The target was the signal recognition particle 19 kDa protein of a Candidatus Bathyarchaeota archaeon. Its site comprised one face of a helix, bearing both nonpolar and charged side chains, together with a nearby strand and loops.

Target sequence: MRRRDSIVLWPVYFDSTKTRREGRRLPKKFCVPSPNVVMLENAVRNLGLSYEVQQEAFYPRLPWIKMGSIIVRKSGESKSRVMRRIASELMKLSGGPFGKNLNN

Starting design, a 92-residue minibinder that met the site with its first two helices: HMSPAEILRELRAVVRLHNRTQSRILRLIREARARGNDKMELTLERFYNIGSAIMMRIADLHARGELQAMLADMAELRRLYRELAEYVAANQ

In silico complex, binder last:
């Protein structure tokens, strides 16, 4: 899976409850509260992207919890565009940056 | 009742349990999906999401040094994972 056309995405990149120093990579209005790798996988699957879940991965800024990561193939898109598509799908599934439900 | 050292020891045990359990839930989700068992897949996702949220609350409290406040959340997480084990046993 790990090819030069792939990117590694961490749930914290999309977390509206975190600061950029804590790992958020998008403006809060495009993020969701406390996303996890299951939510990311569902978003990526709904978009039809090729992916692999890295269940055993530790995020360096929180190394004692297995946060997990997802490797996604860009297929010619930029990393920025892929992340925005995933963020948009996460928002649909979770009800936005202030959503109360974690997909149930 | 618990000293700071005892609380941190419990935290380490809870983190180990959490990391193992989340890994198991992901495997069970994949198995349920492969069998087309949509109800089980959604139920397992709910366990995963709730457990993840509780652990993140525990981590936030730890970062703020609010050790006594972590005890209730750690107990809640253990209870959740006990419920998961019962669910899995009942739905083999």
């Amino acid at each position: 899976m790990r090819r030069r056309d792939s990117i590694v995405l961490w749930p914290v990149y999309f977390d509206s409850t975190k600061t950029r120093r804590e790992g958020r990579r998008l403006p809060k209005k495009f993020c969701v509260p406390s996303p996890n790798v299951v939510m990311l996988e569902n978003a990526v699957r709904n978009l039809g992207l090729s992916y692999e879940v890295q269940q055993e991965a530790f995020y360096p800024r929180l190394p004692w919890i297995k946060m997990g990561s997802i490797i996604v193939r860009k297929s010619g898109e930029s990393k920025s565009r892929v992340m925005r598509r995933i963020a948009s799908e996460l928002m649909k599934l979770s009800g936005g940056p202030f959503g109360k439900n974690l997909n149930n | 009742h618990m000293s700071p050292a005892e609380i941190l020891r419990e935290l380490r045990a809870v983190v180990r349990l959490h990391n193992r359990t989340q890994s198991r839930i992901l495997r069970l989700i994949r198995e349920a999906r492969a069998r087309g068992n949509d109800k089980m897949e959604l139920t397992l996702e709910r366990f995963y999401n709730i457990g993840s949220a509780i652990m993140m609350r525990i981590a936030d409290l730890h970062a703020r040094g609010e050790l006594q406040a972590m005890l209730a959340d750690m107990a809640e997480l253990r209870r959740l994972y006990r419920e998961l084990a019962e669910y899995v046993a009942a739905n083999q």

All structures and outcomes were computed rather than measured, each substitution being judged by its predicted effect on the interface. Every mutant was made from, and compared with, the best design so far, termed the incumbent.

S23M, in the binder's first helix, ranked worse than the starting design. Ser23 had hydrogen-bonded to target Glu56, whereas methionine only lay against target Gln55 and Glu56, and binder Arg30 lost its hydrogen bond to Gln55. Nonpolar contact was apparently a poor exchange for hydrogen bonds on this polar patch.

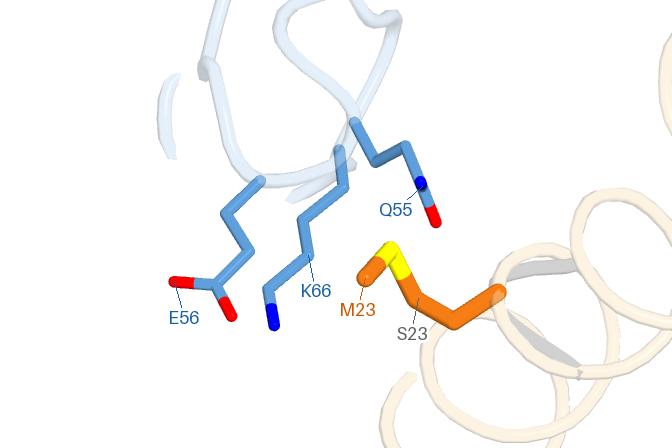
S23M beside target Gln55, Glu56 and Lys66, with the old side chain gray, the new one orange and target residues blue. Each close-up shows one of several predicted models, with close polar atoms joined by dashes; the discussion ignores those that don't recur across predictions.

E45H, in the second helix, also ranked worse. The glutamate had rested on target Val38 and hydrogen-bonded to Asn42; in a shifted pose, histidine bonded to target Asn36 and touched Met39. Binder Leu26 and Arg30 gained contacts, but these may not have offset losses that included the salt bridge from binder Arg33 to target Glu41.

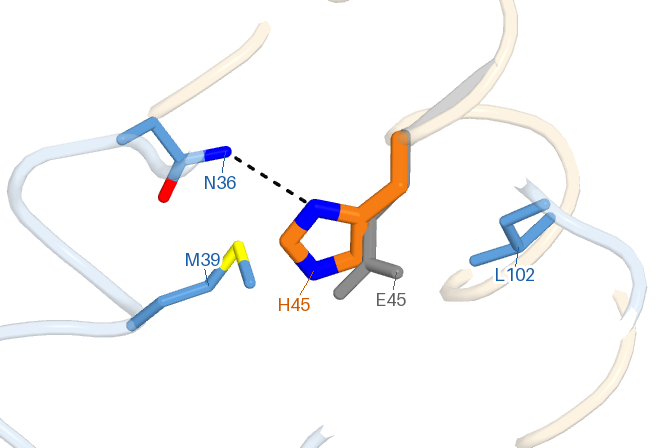
E45H with target Asn36, Met39 and Leu102, the old binder superposed on the new pose.

The H18Y mutant ranked better and became the incumbent. His18, in the first helix, had only grazed target Ile65, but tyrosine packed against it, and binder Met56 gained contact with the same residue. The larger ring probably covered this hydrophobic loop side chain more fully.

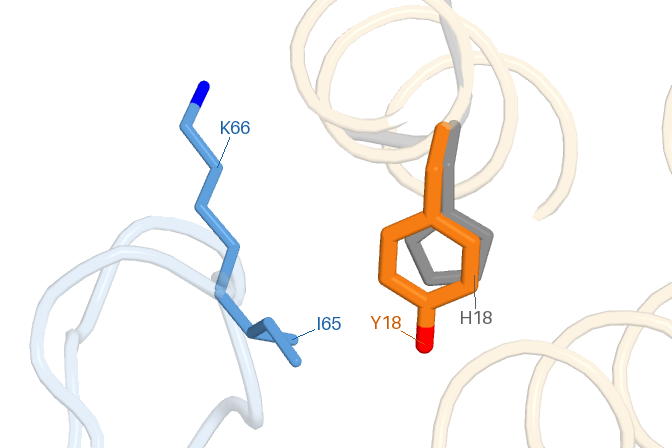
H18Y with target Ile65 and Lys66.

With Tyr18 carried forward, S52I ranked far worse. Ser52, in the second helix, had sat against target Asn36, and the mutant could not be placed reliably on the target. A bulky, branched side chain may not have fitted where serine did.

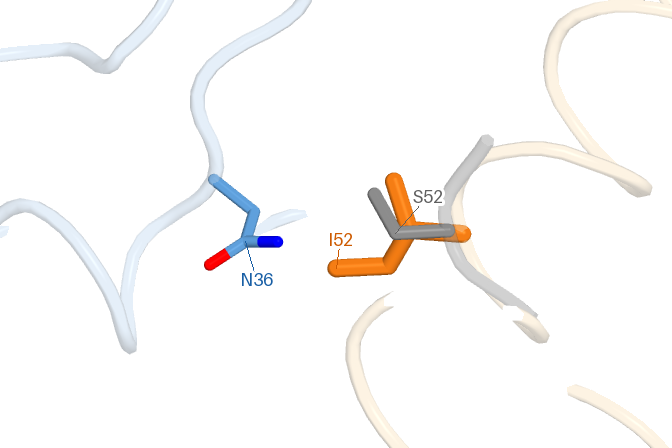
S52I with target Asn36.

Y48W likewise ranked far worse than the incumbent. From the second helix, Tyr48 had lain across target Asn36, Val37 and Val38, where a loop enters the helix. No dependable pose emerged with tryptophan, so its contacts could not be assessed, although the wider indole plausibly matched this surface poorly.

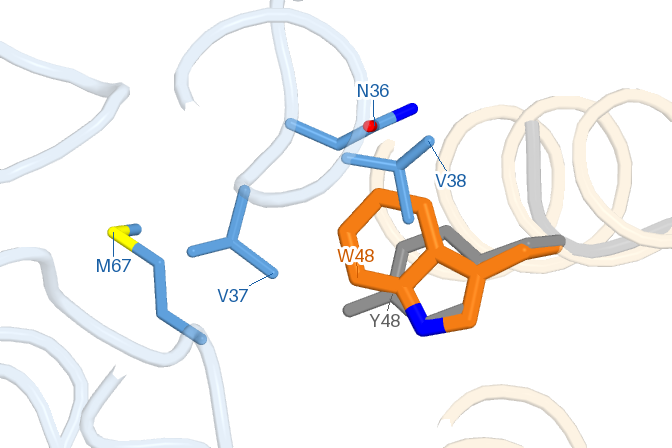
Y48W superposed on the earlier design's pose, with target Asn36, Val37, Val38 and Met67.

The neighbouring substitution, N49H, gave a far worse ranking. Asn49 had hydrogen-bonded to target Asn36 and touched Leu102, while histidine kept no consistent contact. The binder shifted, separating its Ser23 from target Glu56 and its Arg33 from target Glu41 and Arg45. The small amide thus seemed to help hold the wider interface in register.

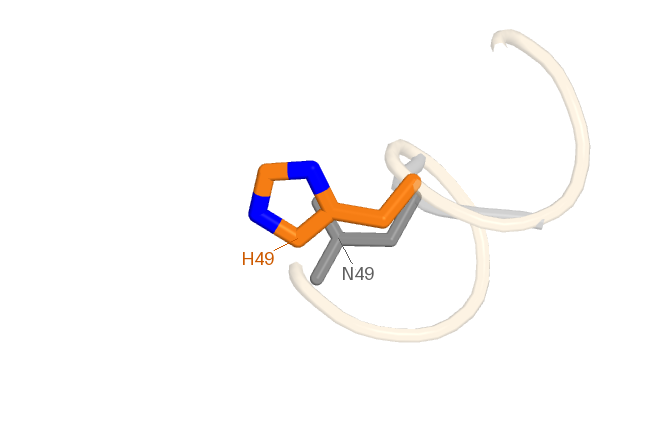
N49H, with the old binder superposed on the new pose and no target residue near enough to be drawn.

R30E, a charge reversal in the first helix, ranked far worse. In the incumbent, Arg30 formed a salt bridge with target Glu41, lay against Val53 and hydrogen-bonded to Gln55. Glutamate retained none of these interactions, and the binder adopted a different pose, consistent with shorter reach and repulsion from target Glu41.

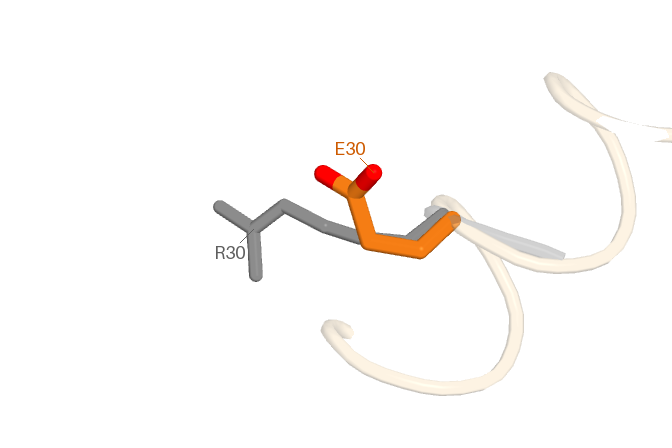
R30E, with the old binder overlaid on the new pose and no target residue within drawing distance.

R33K preserved the charge yet ranked far worse. Arg33, a turn further along the first helix, had paired with target Glu41 and lain against target Arg45 despite their like charges. Lysine found no steady partner and the pose shifted. Binder Glu41 lost its salt bridge to target Arg45, and binder Glu45 lost its contacts with target Val38 and Asn42. Arginine's flat guanidinium group, which can both bridge a carboxylate and stack on another arginine, probably supplied more than charge alone.

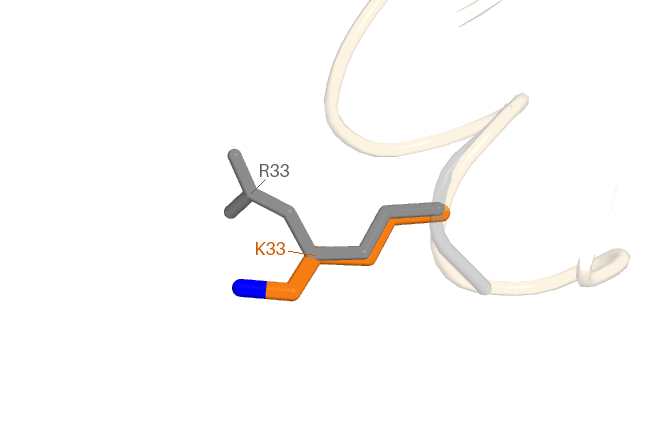
R33K, with the old binder superposed on the new pose and no target residue close enough to appear.

R33I, at the same position, ranked far worse too. No reliable pose was obtained. A short nonpolar side chain could not reproduce the salt bridge to target Glu41, which may explain the decline.

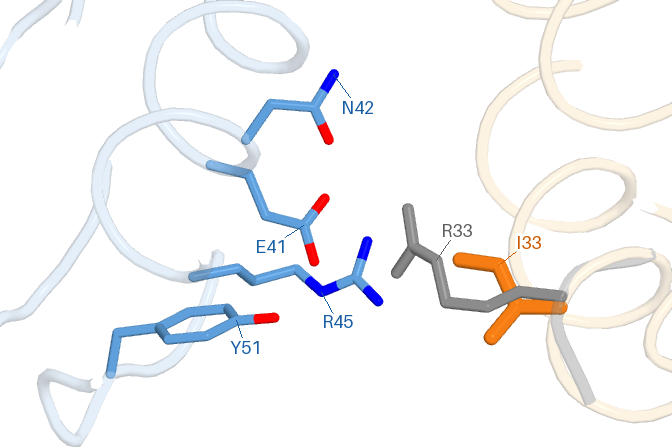
R33I superposed on the earlier design's pose, with target Glu41, Asn42, Arg45 and Tyr51.

The S23D mutant ranked worse. It replaced the hydrogen bond to target Glu56 with a negative charge close to that carboxylate, and binder Met56 lost contact with target Leu62. Together with S23M, this suggested that the position needed a hydrogen-bond donor, which neither replacement offered.

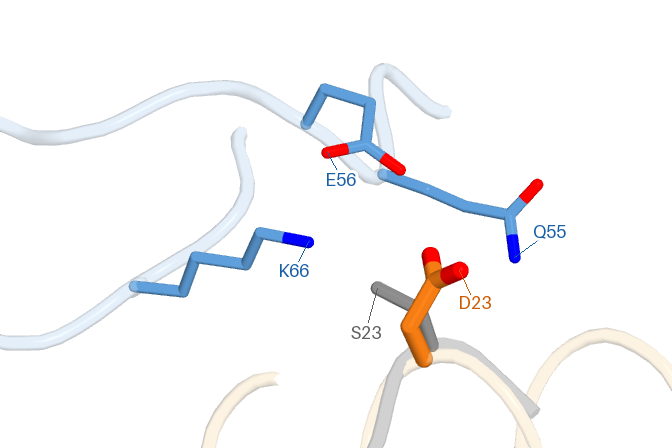
S23D with target Gln55, Glu56 and Lys66.

V15A ranked better and joined H18Y in the incumbent. Alanine, like valine, contacted target Trp64 from the first helix. Along that helix, Leu11 now reached target Trp64, Asn19 gained contact with target Ile65, and Leu26 moved from target Val37 to Val38. The smaller side chain may have let the helix settle closer to the tryptophan, outweighing the loss of the salt bridge between binder Glu41 and target Arg45.

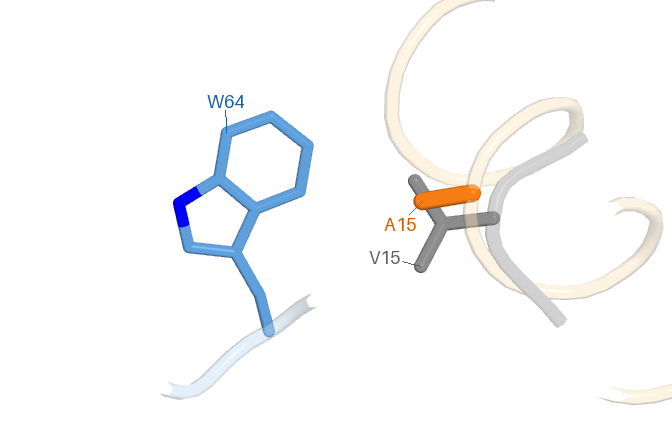
V15A with target Trp64.

Against this new incumbent, M55Y ranked far worse. Met55, in the second helix, had fitted against target Trp64 and Ile65, whereas tyrosine merely brushed Trp64. Binder Leu11 and Ala15 also lost contact with the tryptophan, and binder Tyr18 with the isoleucine. A rigid ring apparently disrupted a hydrophobic cluster to which flexible methionine could conform.

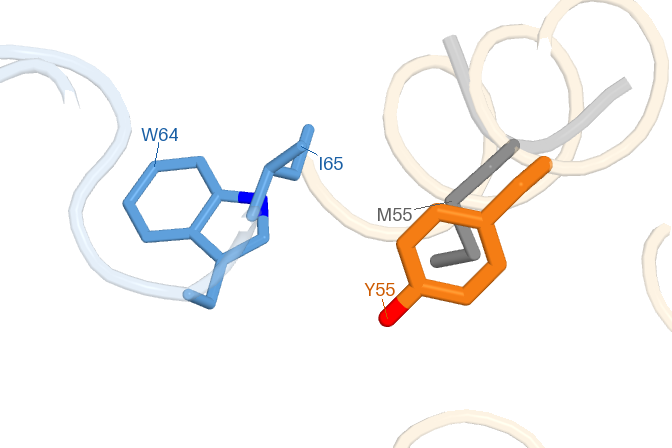
M55Y with target Trp64 and Ile65.

N49D, although nearly unchanged in shape, ranked far worse. Asn49 had hydrogen-bonded to target Asn36 and, in this incumbent, touched Met39; aspartate maintained neither contact. In the shifted pose, binder His62 reached target Trp64, but binder Leu11 and Ala15 left it, and binder Asn19 lost target Ile65. As with N49H, the result pointed to a specific need for the amide.

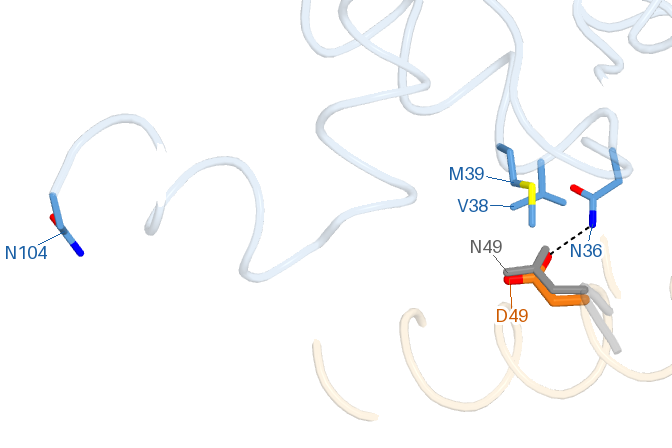
N49D with target Asn36, Val38, Met39 and Asn104.

A far worse ranking followed A15K. Alanine had sat directly against target Trp64, and the lysine mutant had no trustworthy placement. A long, charged side chain presumably crowded a position where even valine had been less favorable than alanine.

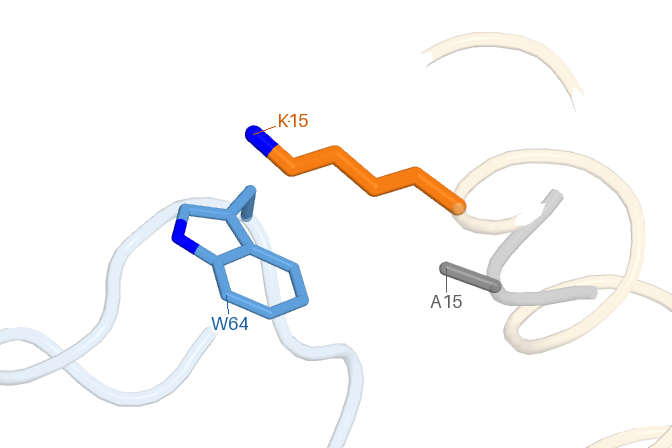
A15K with target Trp64.

Reversing the charge with R33E ranked far worse and left the pose unresolved. In the incumbent's geometry, glutamate would have faced the like charge of target Glu41, and any attraction to target Arg45 evidently did not compensate. Basic, nonpolar and acidic replacements had all fared poorly, implying a preference for arginine itself.

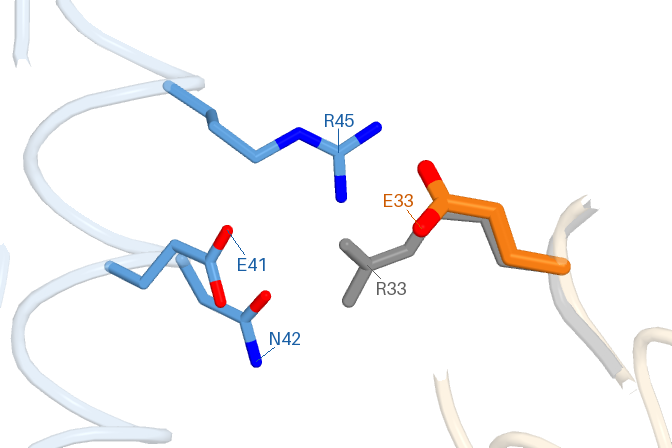
R33E superposed on the earlier design's pose, with target Glu41, Asn42 and Arg45.

The S52E mutant ranked far worse. Glutamate formed a hydrogen bond to target Asn36, which serine had simply rested against, but binder Ser23 lost its bond to target Glu56 and binder Asp60 its salt bridge to target Lys18. Binder Leu26 also slid from target Val38 back to Val37. Taken with S52I, this suggested that extra bulk here disturbed the overall fit, even when it added a local bond.

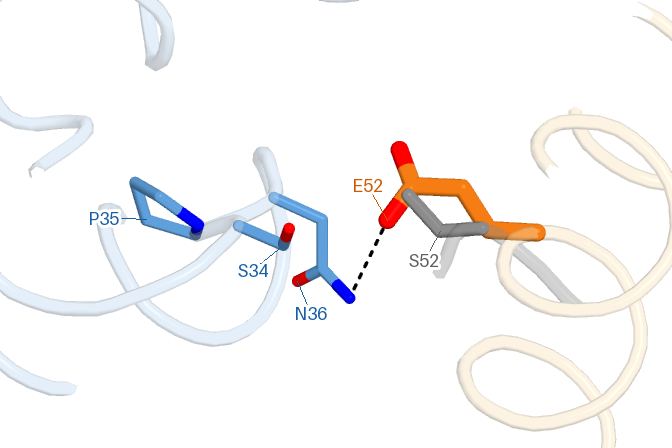
S52E with target Ser34, Pro35 and Asn36.

The best design overall carried H18Y and V15A. It ranked far better than the starting design, and its interface was predicted with confidence.

Final sequence: HMSPAEILRELRAVARLYNRTQSRILRLIREARARGNDKMELTLERFYNIGSAIMMRIADLHARGELQAMLADMAELRRLYRELAEYVAANQ

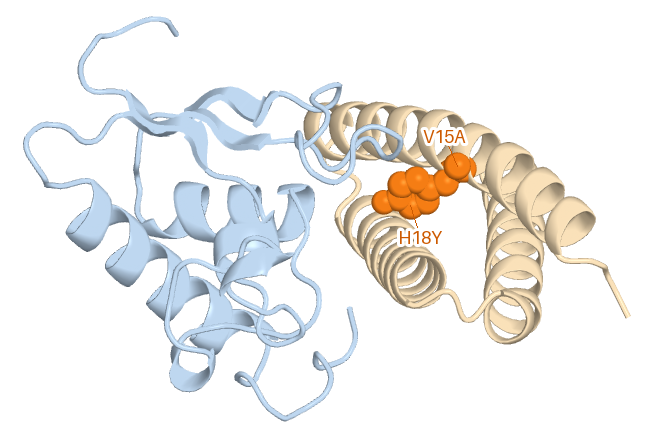
The final complex, with the target pale blue, the binder pale orange and the side chains changed by V15A and H18Y as orange spheres.

The predictions favored a binder that fitted closely around target Trp64 and Ile65. This meant a small side chain at binder position 15, a tyrosine ring at 18 and a flexible hydrophobic residue at 55. Binder Leu11, Met56 and Ala59 completed the cluster, and Asn19 hydrogen-bonded to the target backbone at Trp64 and Lys66, although none of these was varied. Around target Asn36, the preferred binder residues were tyrosine at 48, an asparagine amide at 49 and a small serine at 52. The target's acidic residues were best met by arginines at binder positions 30 and 33, both paired with Glu41, and by a small hydrogen-bond donor at 23, facing Glu56.

The predictions disfavored added bulk at binder positions 15, 48, 52 and 55, acidic side chains at 23, 30, 33 and 49, nonpolar replacements at 23 and 33, and histidine at 45 or 49. Even conservative exchanges, such as lysine for Arg33 or aspartate for Asn49, were best avoided where a polar contact appeared to depend on one particular chemical group.